# Side-chain changes in a minibinder against PhnG

The starting design was a 67-residue minibinder modelled with its β-strands lying against the protein PhnG from Bacteroidota.

Target sequence: MQDQDYILCECELQLLEAFVVTLETTVEVQLVKQPALCMTMIQAEDSVEFQPFYLGEALTTECELLVNGTRGIGICLGDEPVRAYCIAFIDAYSQLSDVPMQPVADFLSQQAAIIEHNAKIENDLILRTKVDFKLMEQD

Starting binder sequence: SIPEEDLEYRSGFPLAFETPEGQILELFIEFAYDDETDELVARVTVLKKSSDEPLDFTVSATHRRLN

A model of the two together, with the target as the first chain:
């Protein structure tokens, strides 16, 4: 089951931005921290000797804002200022008690279906390629 | 400061990488805003492993702005 954060990070940016614009006219938005580059570092600790080691790092974009005074935080992979803004907006909007939620639910459902469909097609192409390669190696 | 178990984690993204032993891990990194420190605190969840063997390490994340 896909959640809000996954869908907003994976959906097509133009569709996400267009959807957010439709909601922006109904609320008041105040930027707190403009979109900016961040680093998320992934570390590990060995369970036997408790020695740390570095696994990797990811460049991310962070945005923080208020929607009708409610805080929203957006973080996504890469240098994606518009996407980070849109995620922060929906995070804040989703917490409001006096706005219609159905448009958000509908958008997320539609995007989840598109993401699932595209992942299925890509997986089918990968499986066909692996079978062909394996047959050539046997020859 | 606010204990990590009391923070509300809302924003996050998936990330995949290969361990030195060749195992593929799919992680989900989540973030919570700590209003006492005015910083984001990260939490890592392992979503999938390519092996059924238990991990012999724990995974964590830290987050910072680059300015």
């Amino acid at each position: 089951m896909q959640d809000q954060d996954y869908i907003l990070c994976e959906c097509e940016l133009q569709l996400l931005e267009a959807f957010v614009v439709t909601l922006e006219t109904t609320v008041e938005v105040q930027l707190v921290k403009q979109p900016a580059l961040c680093m998320t570092m992934i570390q590990a600790e060995d369970s036997v000797e408790f020695q740390p080691f570095y696994l990797g790092e990811a460049l991310t974009t962070e945005c923080e804002l208020l929607v009708n005074g409610t805080r929203g935080i957006g973080i996504c992979l890469g240098d994606e200022p518009v996407r980070a803004y849109c995620i922060a907006f929906i995070d804040a909007y989703s917490q409001l008690s006096d706005v219609p939620m159905q448009p958000v639910a509908d958008f997320l459902s539609q995007q989840a279906a598109i993401i699932e469909h595209n992942a299925k097609i890509e997986n089918d192409l990968i499986l066909r390629t692996k079978v062909d390669f394996k047959l050539m190696e046997q020859d | 400061s606010i204990p990590e178990e009391d923070l509300e984690y809302r924003s996050g993204f998936p990330l995949a990488f290969e361990t030195p032993e060749g195992q593929i891990l799919e992680l989900f990194i989540e973030f919570a805003y700590d209003d006492e420190t005015d910083e984001l605190v990260a939490r890592v969840t392992v979503l999938k492993k390519s092996s059924d063997e238990p991990l012999d390490f724990t995974v964590s994340a830290t987050h910072r702005r680059l300015n």

The structures and binding outcomes described here are all predictions, with no affinity measurements behind them. Target residues are always labelled as such, and all others belong to the binder.

The binder's fourth strand and its flanking loops paired with the target backbone, from target L37 to S47. On the first two strands, F13, L15, I29 and F31 covered a largely nonpolar surface around target T40, I42, I75 and L77. Salt bridges joined R10 to target D91, D38 to target K33 and R65 to target E62. Each variant was compared with its parent sequence, the best design up to that point.

## S11->T/E30->K/Y33->V

Predicted binding was improved by S11->T/E30->K/Y33->V, which became the parent sequence. On the first strand, T11 kept serine's hydrogen bond to the backbone of target I73 and added packing against that residue. On the second, K30 formed a salt bridge with target D5, where glutamate had found no steady partner, and V33 still met target R71 and I73. F28 also settled against target D5. The charge reversal suited this acidic site, though its contribution was not isolated.

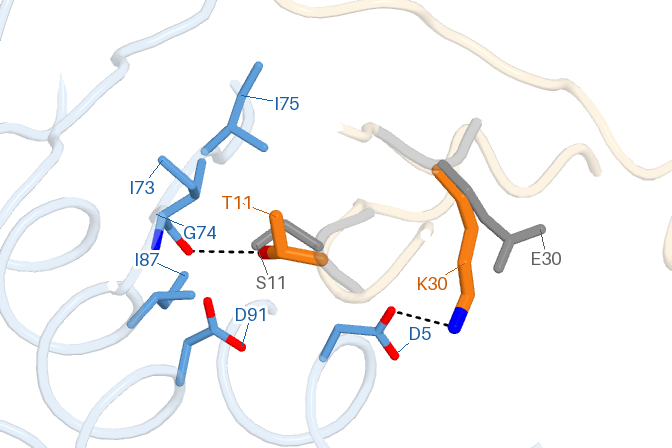
S11->T and E30->K near target D5 and I73, with old side chains gray, new ones orange and target residues blue. Throughout, dashed lines are the polar contacts of just the one model drawn; the text goes by what most predictions agree on, which may be fewer bonds.

## R10->S/L15->I/F28->L

The combination R10->S/L15->I/F28->L was computed to be unfavorable. Serine gave up arginine's salt bridge to target D91 and its contact with target Q95. I15 still reached target L77 but lost target I42, and L28 no longer rested on the helix at target D5 and Y6. Any of these losses could have mattered.

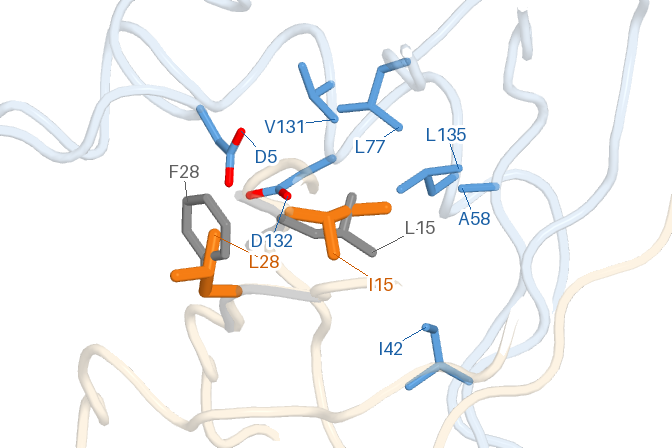
L15->I and F28->L with target D5, I42, A58 and L77.

## L15->I/A16->T/K30->Q

With L15->I/A16->T/K30->Q, predicted binding was reduced. Leucine had lain against target I42 and L77, whereas isoleucine, which branches nearer the backbone, only grazed target A58 and L77. Neutral Q30 could not keep the salt bridge to target D5. Position 16 had no steady contact in either form, making the other two changes likelier causes.

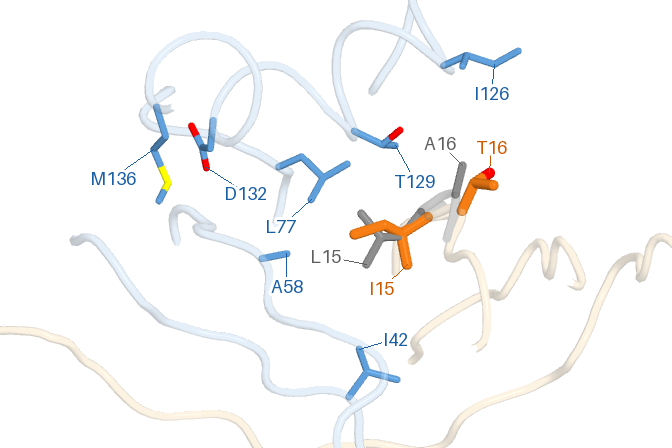
L15->I and A16->T with target I42, A58 and L77.

## E18->V

E18->V left predicted binding essentially unchanged and was not kept. Neither side chain at this first-strand position engaged the target steadily, so removing the charge apparently cost the interface little.

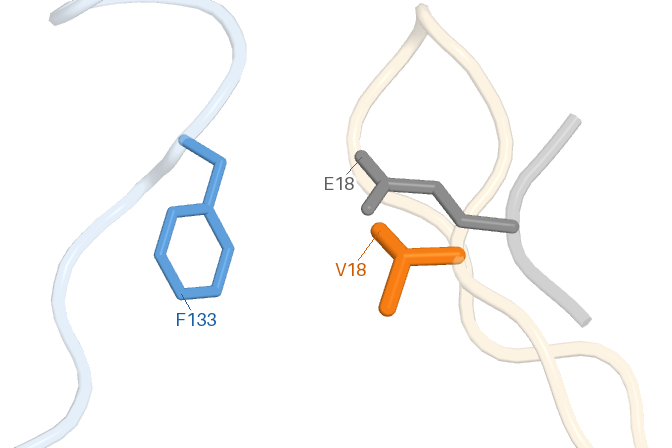
E18->V shown with target F133.

## D35->E/T62->K

D35->E/T62->K was computed to be about neutral. The longer acid at loop position 35 preserved the salt bridge to target R71. K62 lost threonine's hydrogen bond to target Q43 but kept its backbone pairing with target M41, suggesting that the main chain mattered more here.

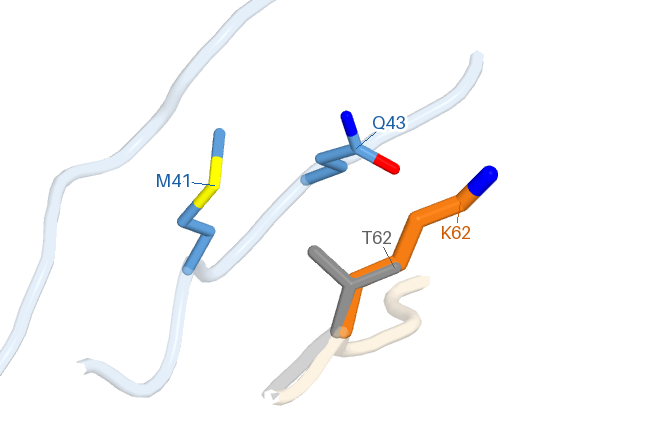
T62->K beside target M41 and Q43.

## G12->A/F57->K

Predicted binding was about the same after G12->A/F57->K. Alanine exchanged a backbone hydrogen bond to target D5 for packing against it. On the fourth strand, K57 retained contact with target A44 but lost target F53 and S47. The K30 salt bridge also disappeared, while new contacts from T11 to target G74 and I75 may have compensated.

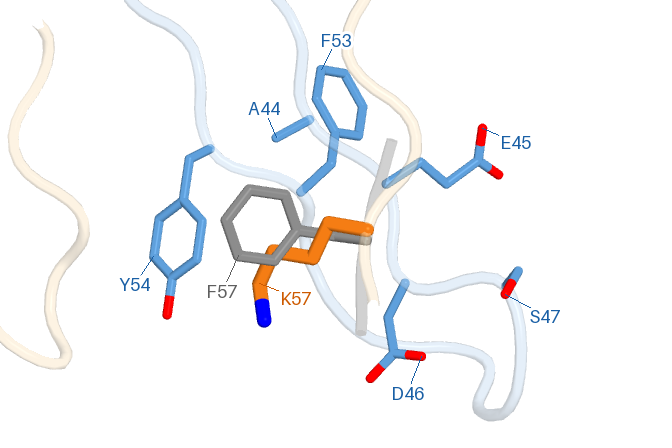
F57->K among target A44, S47 and F53.

## F17->Y/F28->W/F31->L

F17->Y/F28->W/F31->L reduced predicted binding. Each position kept its partners: target L55 for Y17, target D5 and Y6 for W28, and target I75 for L31. Elsewhere, hydrogen bonds from T11 to target I73 and from H63 to target E62 were lost. The altered side-chain sizes may have disturbed the fit, but the contacts did not identify a cause.

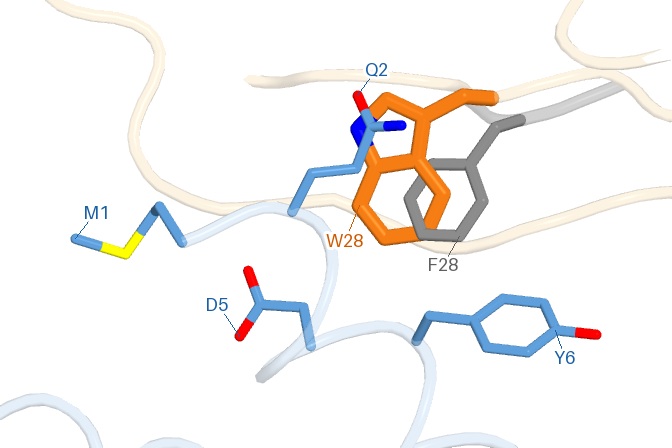
F28->W beside target D5 and Y6.

## R10->K/F17->V

The variant R10->K/F17->V showed no clear change in predicted binding and was set aside. Lysine conserved the positive charge and the salt bridge to target D91, and it hydrogen-bonded to target Q95. Valine still reached target L55, so an aromatic ring seemed dispensable at position 17.

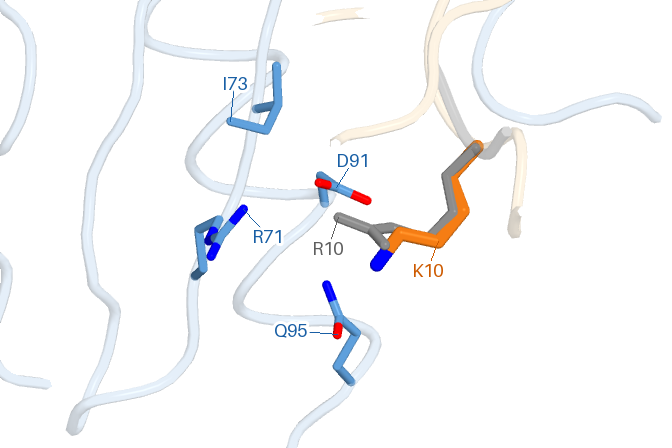
R10->K with target R71, I73, D91 and Q95.

## V33->Y

Restoring the starting tyrosine with V33->Y was computed to be favorable, and this variant became the parent sequence. Both side chains lay against target R71 and I73, but a ring offers more surface to arginine and isoleucine than valine does. F31 also gained contact with target T40. These gains apparently outweighed the loss of hydrogen bonds at T11 and H63 and of the D35 salt bridge.

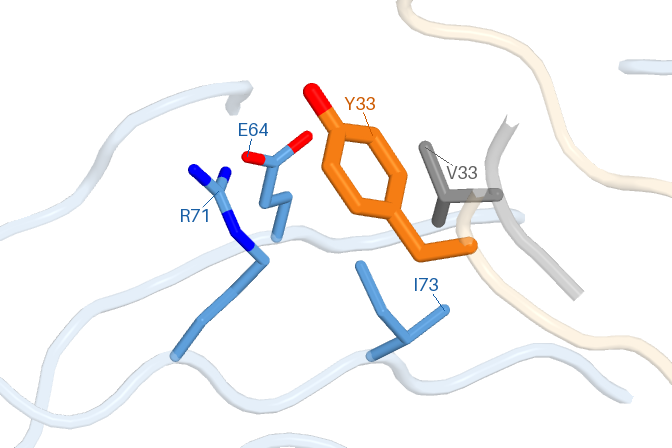
V33->Y beside target E64, R71 and I73.

## F28->L/K30->Q

Against the new parent sequence, F28->L/K30->Q reduced predicted binding. The ring on target D5 and Y6 and the salt bridge to target D5 were both gone, and neither replacement found a steady partner. New contacts from T11 to target D5 seemingly could not make up for the second strand's lost hold on this helix.

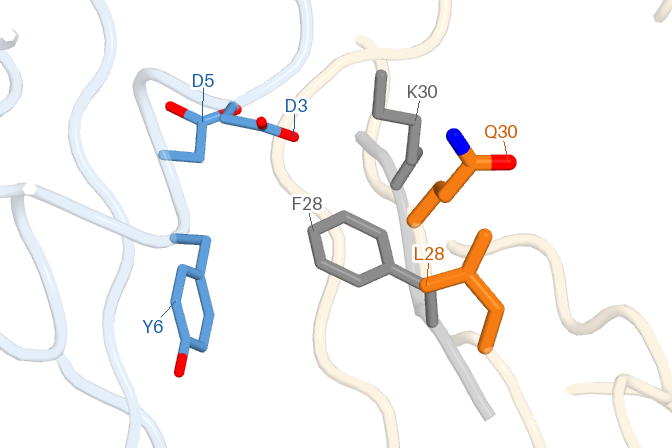
F28->L and K30->Q with target D3, D5 and Y6.

## S60->Q

Predicted binding was effectively unchanged by S60->Q. This fourth-strand residue paired with target Q43 through its backbone, which glutamine could do as readily as serine.

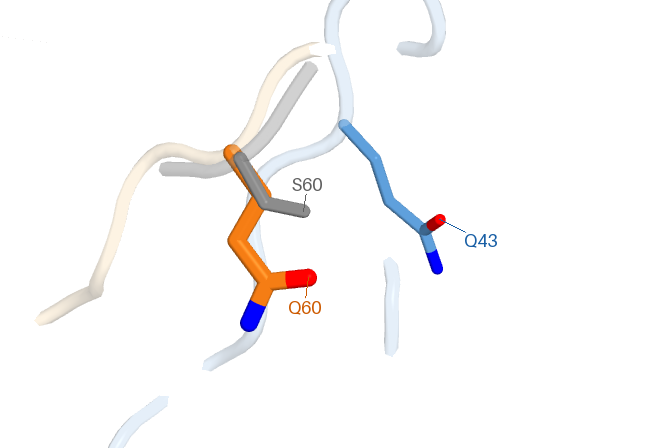
S60->Q next to target Q43.

## F28->A

On its own, F28->A was computed to be unfavorable. A methyl group could not reach target D5 and Y6 as the ring had, and F31 lost contact with target T40. Although K30 gained a salt bridge to target D3, the result suggested that aromatic packing against the helix was worth more.

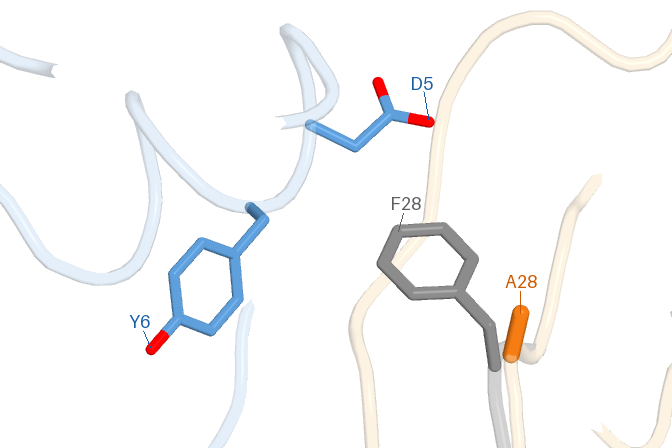
F28->A with target D5 and Y6.

## G12->N/I29->V

Predicted binding was greatly reduced by G12->N/I29->V. Glycine had lightly brushed target D5, C9 and I75, while asparagine made no steady contact. Valine, one carbon smaller than isoleucine, kept only a glancing contact with target I42. R10, T11 and F13 each lost packing too, so asparagine may have displaced the first strand, though the two changes were not separated.

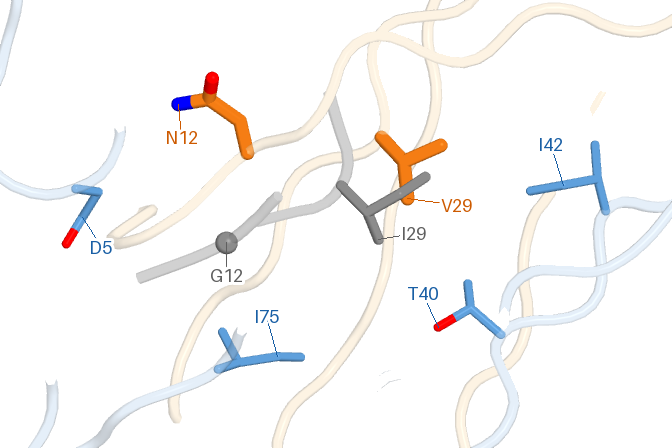
G12->N and I29->V with target D5, T40, I42 and I75.

## F13->Y/F28->A

F13->Y/F28->A lowered predicted binding. Y13 hydrogen-bonded to target T40 and stayed against target T60, I75 and L77, but lost target C76. A28 again left target D5 and Y6 uncovered. Because that change was unfavorable alone, the effect of the added hydroxyl remained uncertain.

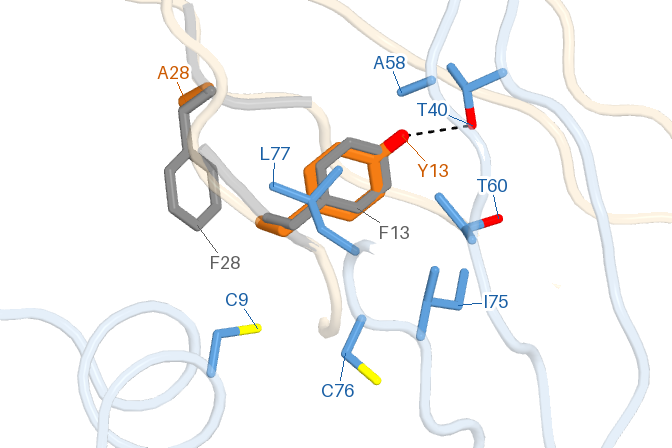
F13->Y and F28->A with target T40, T60, I75 and L77.

## R10->K/Y33->Q/A61->L

R10->K/Y33->Q/A61->L was computed to be strongly unfavorable. K10 touched target D91 without forming a salt bridge, Q33 lost target R71, and the bulkier L61 gained no firm contact near target T40 and M41. On the third strand, D38 and L40 also lost interactions. Since lysine had been tolerated earlier, loss of the ring or crowding at position 61 seemed the likelier explanation.

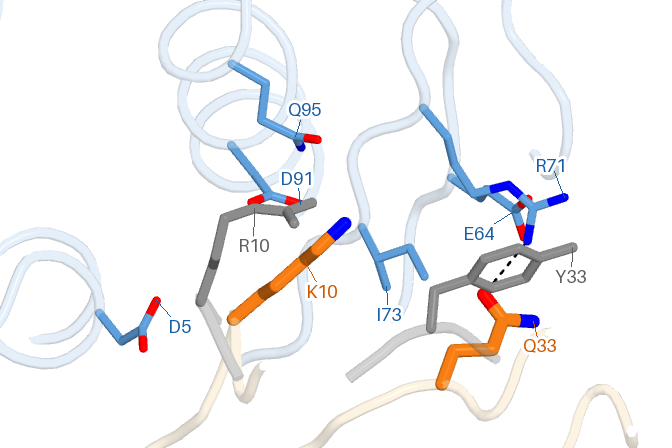
R10->K and Y33->Q with target R71, I73 and D91.

## T11->L/I29->S/F31->K

Predicted binding fell sharply with T11->L/I29->S/F31->K. The binder could not be placed reliably, so its new contacts were unknown. In the parent sequence, T11 had met target I73, I29 target I42, and F31 target T40 and I75. Putting a hydroxyl and a charge against this largely nonpolar surface plausibly undermined the interface.

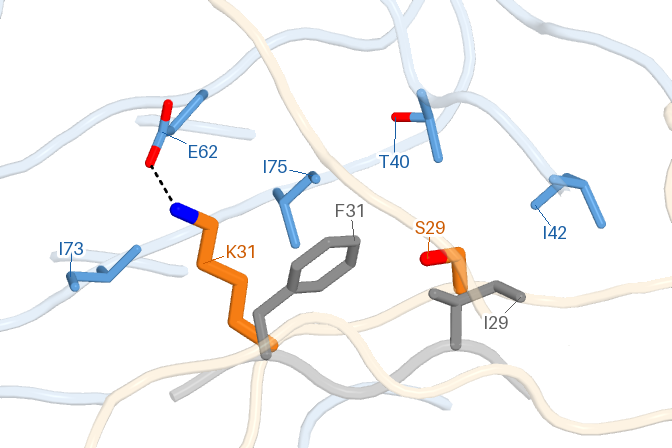
I29->S and F31->K with target T40, I42 and I75.

## R10->M/T11->F/T19->I

The first-strand changes R10->M/T11->F/T19->I greatly reduced predicted binding. Methionine lay against target I73, giving up the salt bridge to target D91. F11 met target D5 and I75 instead of target I73, and I19 only skimmed target L55. F13 lost target T40 and T60, perhaps displaced by the new ring nearby, although the missing charge could have mattered as much.

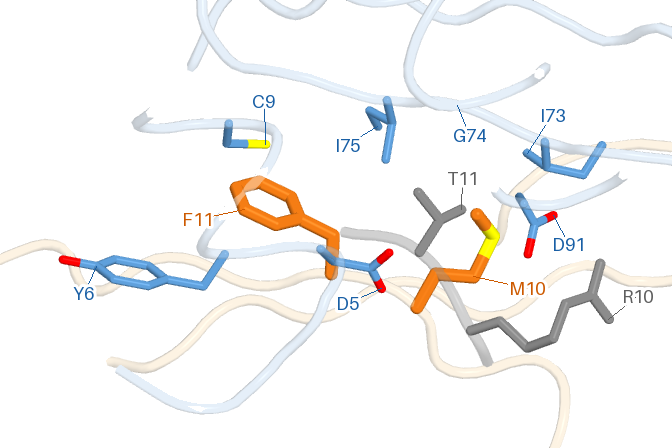
R10->M and T11->F with target D5, I73, I75 and D91.

## F17->V/R64->K

Predicted binding was improved by F17->V/R64->K, and both changes were carried forward. F17 had no steady contact in the parent sequence, and valine only lightly met target I42 and L55. K64 kept arginine's backbone pairing with target M39, while F31 lost target T40. These contacts did not explain the gain, and neither change could be credited alone.

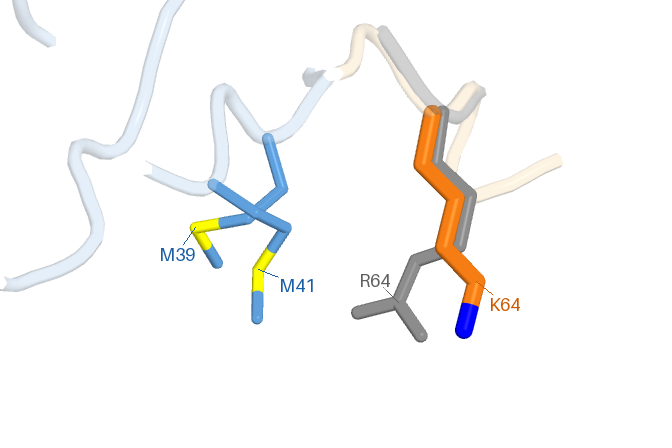
R64->K beside target M39 and M41.

## P20->Y

P20->Y left predicted binding roughly unchanged and was not retained. The loop proline had rested against target F53, whereas tyrosine found no lasting partner, suggesting that this contact contributed little.

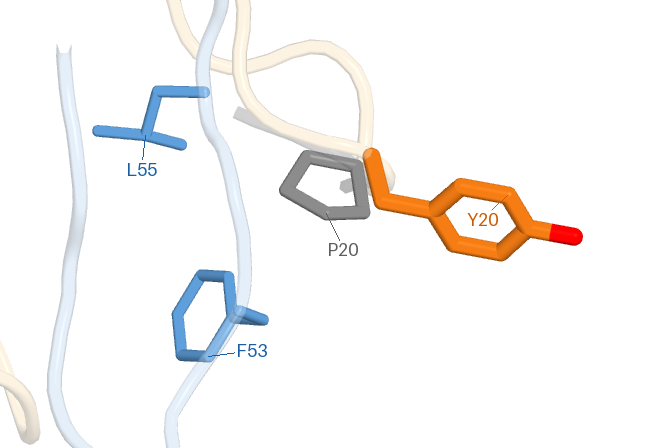
P20->Y with target F53 and L55.

## The final design: S11->T/F17->V/E30->K/R64->K

The best design came from the F17->V/R64->K variant and also carried T11 and K30, with Y33 restored. Its predicted binding was greatly improved over the start, and its interface was modelled with confidence.

Final binder sequence: SIPEEDLEYRTGFPLAVETPEGQILELFIKFAYDDETDELVARVTVLKKSSDEPLDFTVSATHKRLN

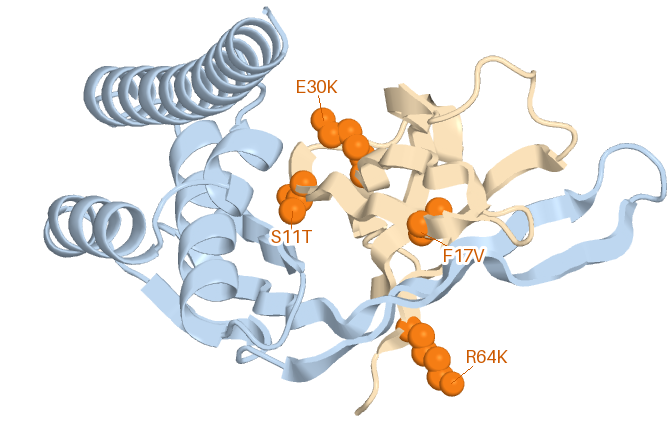
The final complex, with the target pale blue, the binder pale orange and side chains that differ from the start as orange spheres.

## What the predictions favor

The predictions favor a binder that pairs a strand with target L37 to S47 and covers the adjoining sheet with nonpolar side chains. Along the paired strand, positions 60, 62 and 64 bonded through the backbone and accepted other polar residues. F13, L15, I29 and F31 supplied the nonpolar cover over target I42, I75 and L77, although these positions were only varied in combination.

Around that core, the best-supported preferences are for aromatic rings: phenylalanine at 28 against target D5 and Y6, and tyrosine at 33 against target R71 and I73. The models also favor positive charges at 10 and 30, facing target D91 and D5, while valine suffices at 17. They argue against removing those two rings and, less certainly, against polar residues at 29 and 31 or bulky replacements for the small residues at 11, 12 and 61.